# Antibody replacements against a pyridoxamine 5'-phosphate oxidase domain protein

The target is the pyridoxamine 5'-phosphate oxidase N-terminal domain-containing protein from Candidatus Bathyarchaeota archaeon.

Target sequence (residues cited without a prefix): MVSLREVINKFGTLSHVVLATVEGTKPRLRPMTLVRHGASFFFATGSEANKVKQLESNPQVEIILQWKEEPNNGYIRLDGKAVRETNKETVADLYERFEYLSKLWKGPDDPTLVVYRVEARNYDYMKPGEWASIKIG

Starting antibody Fv (heavy chain H: and light chain L:, each numbered sequentially): VH: EVQLVQSGRGLVRPGGSLRLSCAASGFTVSKYAMSWVRQGPGMGLEWVSTIINDGEQTYYVDSVKGRFTISRDNSKDTLFLHMTSLRAEDTAVYYCAKDGSSETLLNGYASWGQGTLVTVSS VL: DIVMTQSPSTLSASVGDRVTITCRASQSVINFLAWYQQKPGKAPKLLMYKASNLHTGVPSRFSGSGSGTEFTLTISSLQTDDFATYYCQKTVGRPKTFGPGTKVEIK

Co-folded model of the target and the binder:
Amino acid sequence: MVSLREVINKFGTLSHVVLATVEGTKPRLRPMTLVRHGASFFFATGSEANKVKQLESNPQVEIILQWKEEPNNGYIRLDGKAVRETNKETVADLYERFEYLSKLWKGPDDPTLVVYRVEARNYDYMKPGEWASIKIG
Amino acid sequence: EVQLVQSGRGLVRPGGSLRLSCAASGFTVSKYAMSWVRQGPGMGLEWVSTIINDGEQTYYVDSVKGRFTISRDNSKDTLFLHMTSLRAEDTAVYYCAKDGSSETLLNGYASWGQGTLVTVSS
Amino acid sequence: DIVMTQSPSTLSASVGDRVTITCRASQSVINFLAWYQQKPGKAPKLLMYKASNLHTGVPSRFSGSGSGTEFTLTISSLQTDDFATYYCQKTVGRPKTFGPGTKVEIK
């Protein structure tokens, strides 16, 4: 009943999520802005951030989006990996499309800007009011 | 065929208001960024404003911030520029332009309206 | 803000001439530069995007080159239809500033 398109549409073009990375055997979390462009999700970070070092060692990620909806909040967990986006046109277009990037970095070629493309493996959708998530993907 | 058809010319006193329209055909306005560009008498081109696909992100050249509002009605494929507190230096031909798509915003403006002359004069 | 300049401001040329117009940016715009042609009383028309890509329907006598801060538009053999004003525009970052224009006149 729930389609992949419906799940992806819950994220919209820009969403505020929590990103999980791995440092050795330890989970690490932080809030992130996740953006959608074309068929892909992306996030940006500073080149000196701890998550960059973590992703160099282990690209596995999990991302959770949650929202308020009756009778209970829903959430989606995205499981996959984060790969450094090196295509200059893609980075420049993201920079042009999403205002928050220009508030944080001076240009799309700022050496401290690092963009990751999220390669989703699957999604777990917890529909509001449900007791178990539905695996999609 | 992509077409952008603009409203007719406007004559306004300083401090006045005017709303420009730009009706699109041959494409779905909501799938594209749309922009306004103006050209003063004998002058070059000046970017004025852009609205991004989702309609929630709008951008303005500094000289018009707080006075101009870009918007669109996606059900009618129509772009608008609402201008208030108009000044003599706002006198120009105003062009609407089709900007990039969901794929890229970096390729410039492939299609332009015919232009609308706005004259701000006492 | 990035300043765009063009040279020359006016250029006199004859049909058949090779014409070169230069656009300079005060800071790098990578290759995100567009070129437009405008005739009096008419809207601009897109000629080139990403510095060197010819827009659909534009004659092959038009070509573009450059990256970073310096760009050129070349018309290999000027035709009567090519007498117009030409503008460059940076297409990355805001404001999306145009150059001041280069007028190509008959002579």
């Amino acid at each position: 009943m729930v389609s992949l398109r419906e799940v992806i549409n819950k994220f919209g073009t820009l969403s505020h999520v929590v990103l999980a990375t791995v440092e050795g055997t330890k989970p690490r979390l932080r809030p992130m802005t996740l953006v959608r462009h074309g068929a892909s999700f992306f996030f940006a970070t500073g080149s000196e951030a701890n998550k960059v070092k973590q992703l160099e060692s282990n690209p596995q990620v999990e991302i959770i989006l949650q929202w308020k909806e009756e009778p209970n909040n829903g959430y989606i967990r995205l499981d996959g990996k984060a790969v450094r986006e090196t295509n200059k046109e893609t980075v420049a277009d993201l920079y042009e499309r999403f205002e928050y990037l220009s508030k944080l970095w001076k240009g799309p070629d700022d050496p401290t800007l690092v963009v990751y493309r999220v390669e989703a493996r699957n999604y777990d959708y917890m529909k509001p009011g449900e007791w178990a998530s539905i695996k999609i993907g | 065929e992509v077409q952008l058809v603009q409203s007719g010319r406007g004559l306004v006193r300083p401090g006045g208001s005017l709303r420009l329209s730009c009706a699109a055909s041959g494409f779905t306005v909501s799938k594209y960024a749309m922009s306004w560009v103006r050209q003063g008498p004998g002058m070059g081109l000046e970017w004025v404003s852009t609205i991004i696909n989702d309609g929630e992100q709008t951008y303005y050249v500094d000289s018009v911030k707080g006075r101009f509002t870009i918007s669109r009605d996606n059900s009618k494929d129509t772009l608008f520029l609402h201008m208030t507190s108009l000044r003599a230096e706002d006198t120009a031909v105003y062009y609407c332009a089709k900007d990039g798509s969901s794929e890229t915003l970096l390729n410039g403006y492939a299609s332009w309206g015919q232009g609308t002359l706005v004259t701000v004069s006492s | 803000d990035i300043v765009m300049t063009q040279s020359p401001s006016t250029l006199s040329a004859s049909v058949g001439d090779r014409v070169t117009i230069t656009c300079r940016a005060s800071q790098s715009v990578i290759n995100f530069l567009a070129w437009y042609q405008q005739k009096p009383g008419k809207a601009p028309k897109l000629l080139m995007y990403k510095a060197s890509n010819l827009h659909t329907g534009v004659p092959s006598r038009f070509s573009g080159s450059g990256s970073g801060t310096e760009f050129t538009l070349t018309i290999s053999s000027l035709q009567t239809d090519d007498f117009a004003t030409y503008y460059c525009q940076k297409t990355v970052g805001r404001p999306k500033t145009f150059g001041p224009g280069t007028k190509v006149e008959i002579k």

All structures and binding effects described here are computed predictions, and none has been measured.

## Step 1: H:E103->K

Q: H:E103, in CDR-H3, only grazes the target's H37, D93 and R97. Relative to the starting design, our first baseline, would H:E103->K be expected to raise or lower binding?

A: Neither; predicted binding is about the same, and the baseline stays. Lysine brushes the same residues, so it is probably too loosely engaged for the charge reversal to matter. Nearby, H:N53 gains a hydrogen bond to R97, while backbone hydrogen bonds are lost from H:S101 to R97 and from H:S102 to H37 and R97.

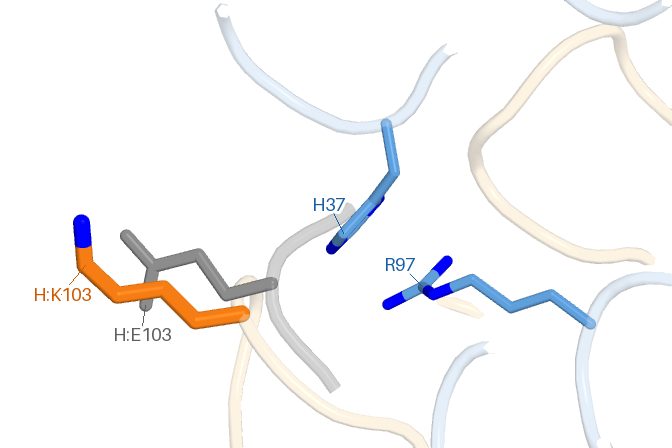
H:E103->K is shown with the old side chain gray, the new one orange, and target residues H37 and R97 blue. These views use one predicted model apiece and draw its polar contacts as dashes; only those that persist from model to model count as bonds in the text.

## Step 2: H:Y59->H / L:V92->A

Q: H:Y59 in CDR-H2 rests against E99, and L:V92 in CDR-L3 against P108. Consider H:Y59->H / L:V92->A. Does it raise, lower or preserve binding?

A: It lowers predicted binding, so the pair is dropped. The histidine hardly reaches E99, and the alanine leaves P108 and only skims E96. Smaller side chains probably give up useful packing, though either replacement could be responsible.

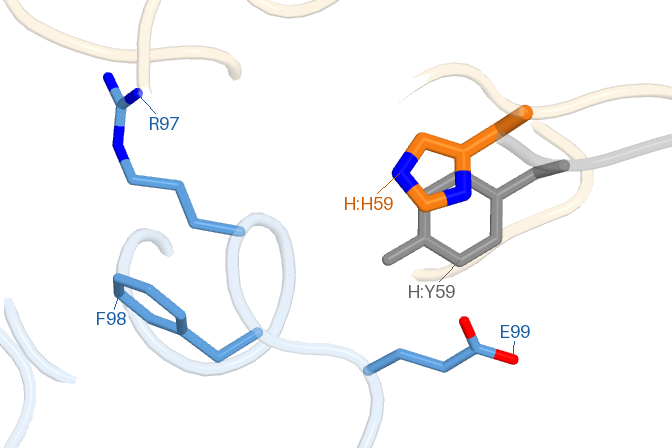
H:Y59->H is shown beside target residues R97, F98 and E99.

## Step 3: H:I52->L / L:G93->M

Q: H:I52 in CDR-H2 lies against R97, and L:G93 in CDR-L3 makes a backbone hydrogen bond to E96. Should we expect H:I52->L / L:G93->M to leave binding intact or change it?

A: Change it, for the better, according to the prediction, and both replacements enter the baseline. Methionine keeps the bond to E96 and adds packing against Y95, G107 and P108. Leucine only brushes E96 and R97, and H:S102 loses its backbone bond to H37. A flexible, nonpolar side chain covering surface that glycine left bare is a plausible source of the gain, but neither replacement is tested alone.

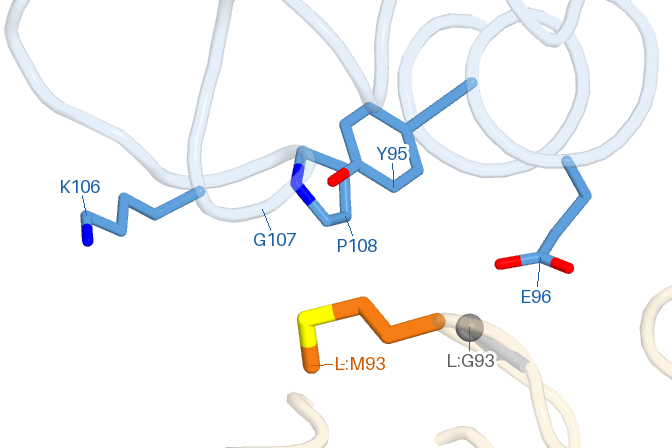
L:G93->M is shown among target residues Y95, E96, K106, G107 and P108.

## Step 4: L:K96->Q

Q: L:K96 in CDR-L3 forms a salt bridge with the target's E96 in the starting design, but touches it only lightly in the current baseline. What does L:K96->Q do to the strength of the complex?

A: It greatly weakens the modelled complex and is discarded. The variant cannot be placed reliably on the target. So faint a contact does not explain so large a loss, though a positive charge near the acidic E96 may help even without a steady salt bridge.

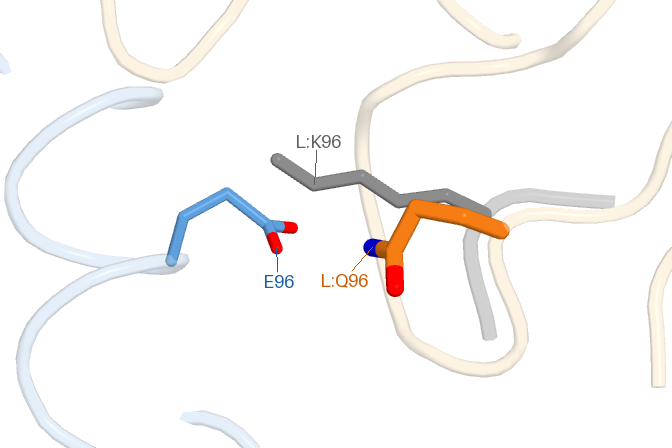
L:K96->Q is laid onto the earlier design's pose, next to target residue E96.

## Step 5: L:S28->T / L:F32->T

Q: In CDR-L1, L:S28 just reaches D109, while L:F32 lies against E89 and A92 on a target helix. Is there any binding benefit from L:S28->T / L:F32->T?

A: None. The pair is a large predicted liability, and the baseline stands. No dependable bound arrangement emerges. Threonine probably cannot cover the helix as the broad aromatic ring does, although the replacement at L:S28 may also contribute.

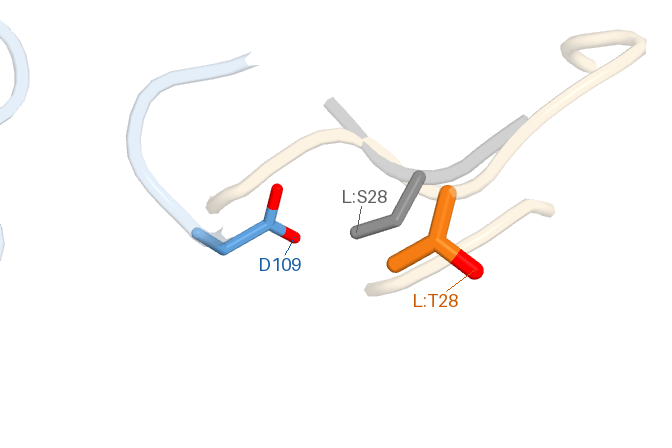
L:S28->T is overlaid on the earlier design's pose, near target residue D109.

## Step 6: H:L106->R

Q: H:L106 in CDR-H3 nestles against A92, D93 and E96. Relative to the baseline, would H:L106->R be expected to raise or lower binding?

A: Lower it sharply, the prediction says, so leucine stays. The variant has no trustworthy docked structure. Arginine might seem a good match for the nearby acids, but the site probably needs a compact nonpolar group against the methyl of A92 and the carbon portions of its neighbours.

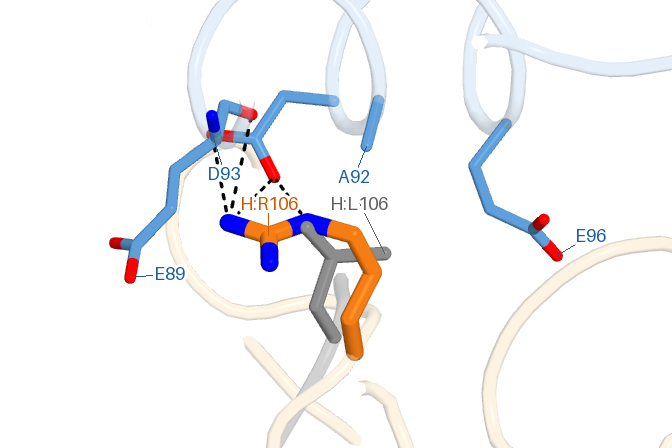
H:L106->R is shown with target residues E89, A92, D93 and E96.

## Step 7: H:S102->F / L:R94->H

Q: H:S102 in CDR-H3 makes a backbone hydrogen bond to R97. L:R94 in CDR-L3 lies along E96, forming a salt bridge with it and a hydrogen bond to its backbone. Consider H:S102->F / L:R94->H. Does it raise, lower or preserve binding?

A: It lowers predicted binding severely, and neither replacement is kept. The antibody's position becomes too uncertain to assign contacts. Histidine, shorter and mostly uncharged, is unlikely to reproduce arginine's hold on E96, and phenylalanine may crowd CDR-H3. This step cannot separate the two effects.

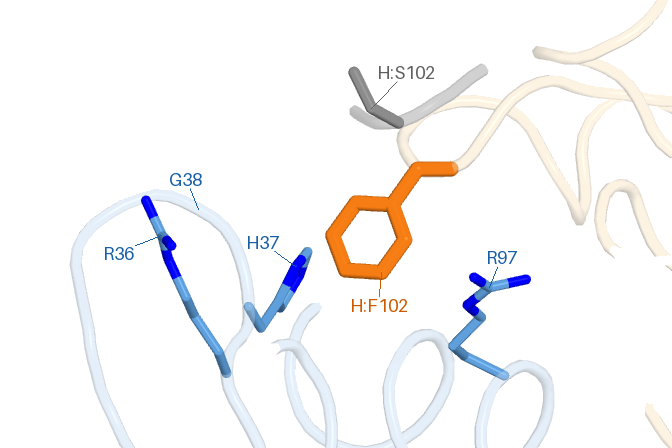
H:S102->F is shown near target residues R36, H37, G38 and R97.

## Step 8: H:L106->N

Q: H:L106 presents a nonpolar side chain to A92, D93 and E96. Should we expect H:L106->N to leave binding intact or change it?

A: Change it, much for the worse in the prediction, so the baseline keeps leucine. Asparagine hydrogen-bonds to D93 and the backbone of A92, and H:E103 now leans on H37. These polar bonds probably do little more than replace bonds to water, while leucine's packing is lost. Together with the arginine result, this suggests that the position needs hydrophobic character.

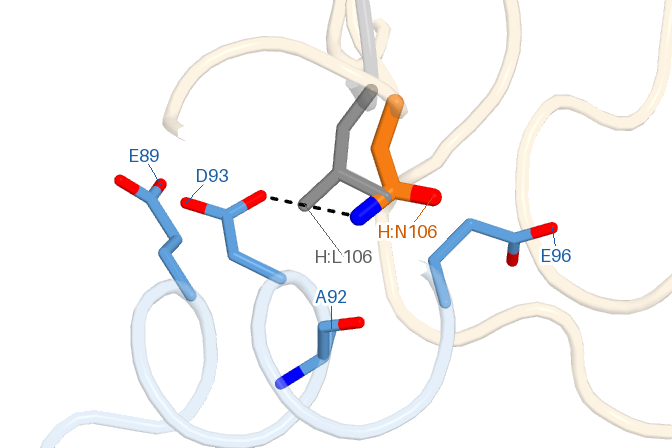
H:L106->N is shown against target residues E89, A92, D93 and E96.

## Step 9: H:L105->F

Q: H:L105 in CDR-H3 bonds to D93 through its backbone and sits against E96 and R97. What does H:L105->F do to the strength of the complex?

A: It is predicted to weaken the complex greatly and is set aside. No reliable binding geometry is found. Phenylalanine is still hydrophobic, so shape is the likelier problem: a large, rigid ring may not fit where the loop's backbone comes so close to the helix.

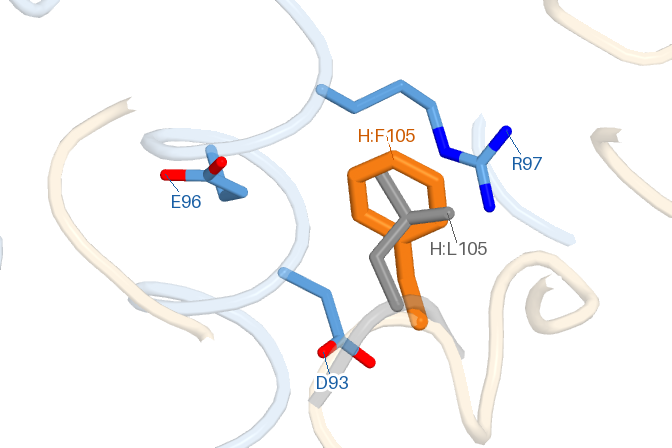
H:L105->F is shown beside target residues D93, E96 and R97.

## Step 10: H:L105->V / L:S28->D

Q: H:L105 contacts D93, E96 and R97, while L:S28 sits at the fringe of the interface, grazing D109. Is there any binding benefit from H:L105->V / L:S28->D?

A: None. Predicted binding falls steeply, and the baseline is unchanged. Without a credible bound structure, the cause is open. Valine might lose some packing, or the new aspartate might be repelled by D109, and this pair alone cannot tell us which.

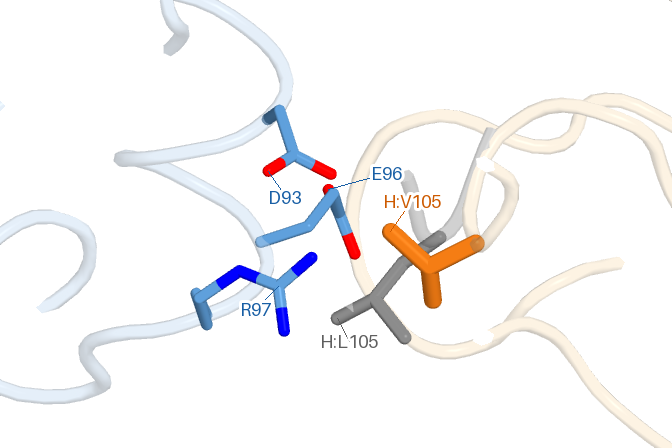
H:L105->V is laid onto the earlier design's pose, with target residues D93, E96 and R97.

## Step 11: H:Y59->Q / H:L105->D

Q: H:Y59 rests on E99, and H:L105 lies against E96 and R97 with its backbone bonded to D93. Relative to the baseline, would H:Y59->Q / H:L105->D be expected to raise or lower binding?

A: Lower it, by a wide predicted margin, so both are dropped. The variant finds no well-defined place on the target. Aspartate would put a negative charge near D93 and E96, and glutamine removes an aromatic contact. Either could account for the loss.

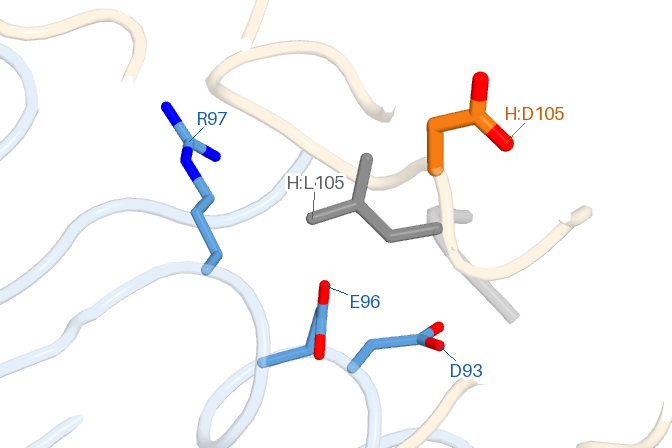
H:L105->D is shown near target residues D93, E96 and R97.

## Step 12: H:N53->T / H:T104->S

Q: H:N53 in CDR-H2 makes glancing contact with R97, as H:T104 in CDR-H3 does with E89, D93 and R97. Consider H:N53->T / H:T104->S. Does it raise, lower or preserve binding?

A: It roughly preserves predicted binding, and the baseline remains. H:T53 has no consistent contact with the target, and H:S104 skims the same residues as before. Exchanging small polar residues probably costs little where they are so lightly engaged.

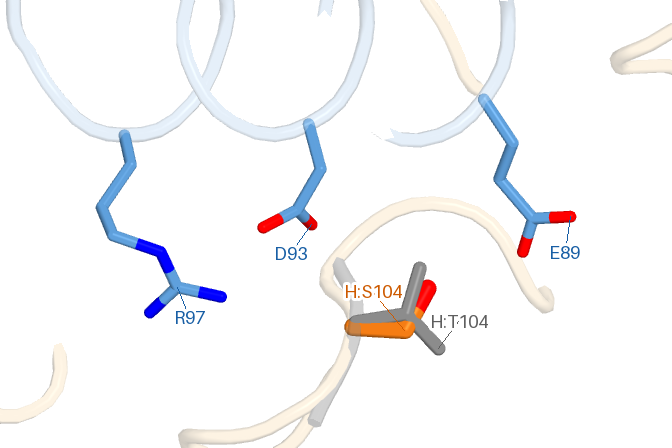
H:T104->S is shown with target residues E89, D93 and R97.

## Step 13: L:R94->Q

Q: L:R94 holds E96 through packing, a salt bridge and a hydrogen bond to its backbone. Should we expect L:R94->Q to leave binding intact or change it?

A: Change it, with a large predicted loss, so arginine is retained. The complex can no longer be modelled with confidence. Glutamine can donate hydrogen bonds but lacks arginine's charge and reach, which suggests that E96 needs those properties in its partner. The same shortcoming could explain step 7.

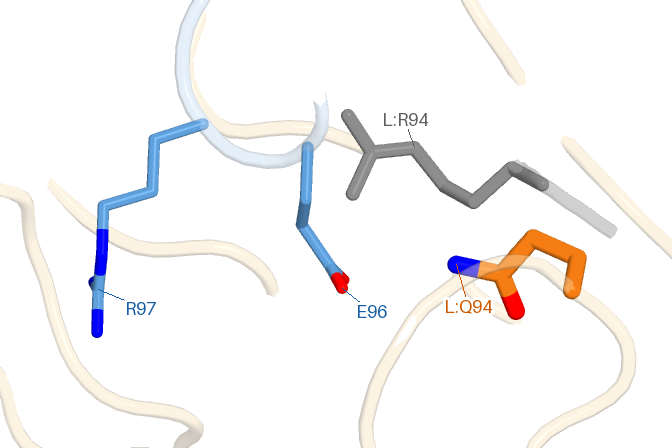
L:R94->Q is shown next to target residues E96 and R97.

## Step 14: H:L105->V

Q: H:L105 still sits against E96 and R97, with a backbone hydrogen bond to D93. What does H:L105->V alone do to the strength of the complex?

A: It strengthens the modelled complex and joins the baseline. Valine keeps leucine's contacts, while R97 gains packing from H:L52, a hydrogen bond from H:N53 and a salt bridge from H:D54. The shorter side chain may let CDR-H2 close around R97, consistent with the poor showing of bulky phenylalanine.

Step 10 differs from this variant only by L:S28->D. That implicates the aspartate in the earlier loss, plausibly through repulsion from D109.

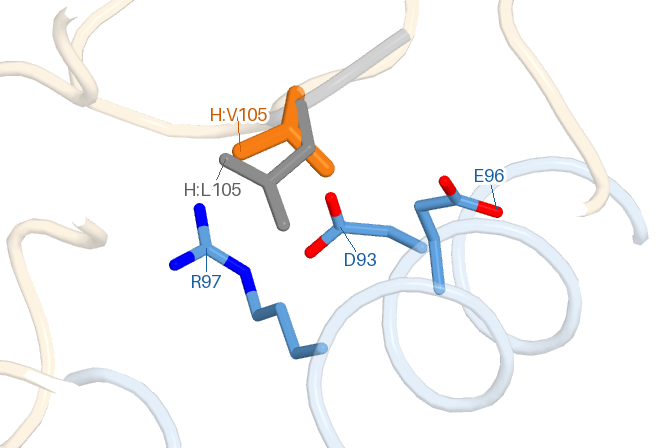
H:L105->V is shown against target residues D93, E96 and R97.

## Step 15: L:R94->N

Q: In the new baseline, L:R94 keeps its salt bridge to E96 and its hydrogen bond to that residue's backbone. Is there any binding benefit from L:R94->N?

A: None. It is a serious predicted liability and is not kept. Asparagine makes no lasting contact with the target. H:Y59 loses a bond to the backbone of R97, H:E103 its backbone bond to H37, and H:V105 its packing against R97. A salt bridge from L:K96 to E96 and a bond from H:Q57 to the backbone of E99 appear, but do not compensate. Like histidine and glutamine, asparagine probably lacks the length and charge needed here.

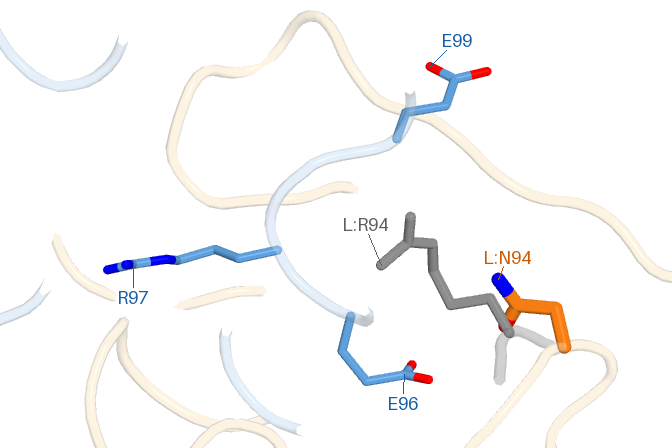
L:R94->N is shown with target residues E96, R97 and E99.

## Step 16: H:T104->S

Q: H:T104 now rests against D93 and hydrogen-bonds to it. Relative to the baseline, would H:T104->S be expected to raise or lower binding?

A: Neither; computed binding is about level, and threonine stays. Serine keeps the hydrogen bond but gives up the packing. Threonine's methyl group therefore seems dispensable, in agreement with step 12.

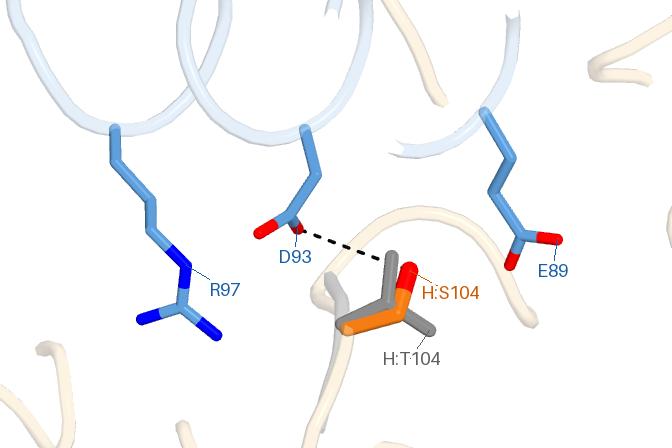
H:T104->S is shown beside target residues E89, D93 and R97.

## Step 17: L:I30->A

Q: L:I30 in CDR-L1 leans on D109, in a target loop. Consider L:I30->A. Does it raise, lower or preserve binding?

A: It lowers predicted binding greatly, so isoleucine is kept. Alanine has no stable contact with the target, and across the interface H:D54 loses its salt bridge to R97. Isoleucine's bulk may brace the antibody against this loop, so that trimming it unsettles distant contacts too.

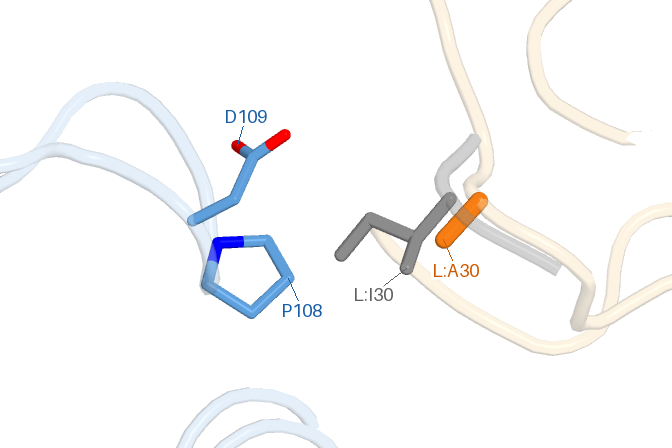
L:I30->A is shown near target residues P108 and D109.

## The final design

The best design is the baseline from step 14, carrying H:I52->L / H:L105->V / L:G93->M. Its predicted binding is far better than that of the starting design, and its interface is modelled with confidence.

Final sequence: VH: EVQLVQSGRGLVRPGGSLRLSCAASGFTVSKYAMSWVRQGPGMGLEWVSTILNDGEQTYYVDSVKGRFTISRDNSKDTLFLHMTSLRAEDTAVYYCAKDGSSETVLNGYASWGQGTLVTVSS VL: DIVMTQSPSTLSASVGDRVTITCRASQSVINFLAWYQQKPGKAPKLLMYKASNLHTGVPSRFSGSGSGTEFTLTISSLQTDDFATYYCQKTVMRPKTFGPGTKVEIK

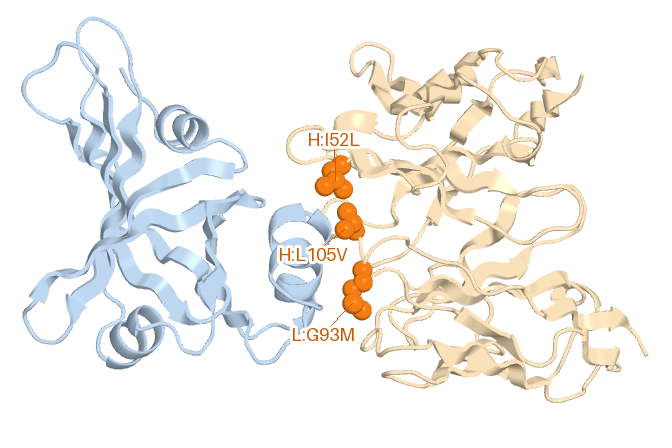
The whole final complex is shown with the target pale blue, the binder pale orange, and side chains that differ from the start as orange spheres.

## What this target wants from a binder

The predictions favor nonpolar packing along the largely acidic helical stretch from E89 to R97, supported by well-placed charges. In CDR-H3, they prefer compact valine at H:105 and leucine at H:106, while either threonine or serine at H:104 can bond to D93. E96 is best served by arginine at L:94, with lysine nearby at L:96. R97 is met by H:L52, H:N53 and the acidic H:D54, and E89 by L:K50, although their individual contributions are untested.

Around this core, the favored design keeps aromatic rings at L:32, over E89 and A92, and at H:59, over E99. It covers the loop at P108 and D109 with nonpolar L:I30, L:V92 and L:M93. Among these, only L:I30 is tested alone.

The predictions argue against shortening or neutralizing L:R94, neutralizing L:K96, trimming L:I30, and placing a bulky ring at H:105 or an acid at L:28. They also disfavor a polar or charged side chain at H:106, even one that offers new hydrogen bonds.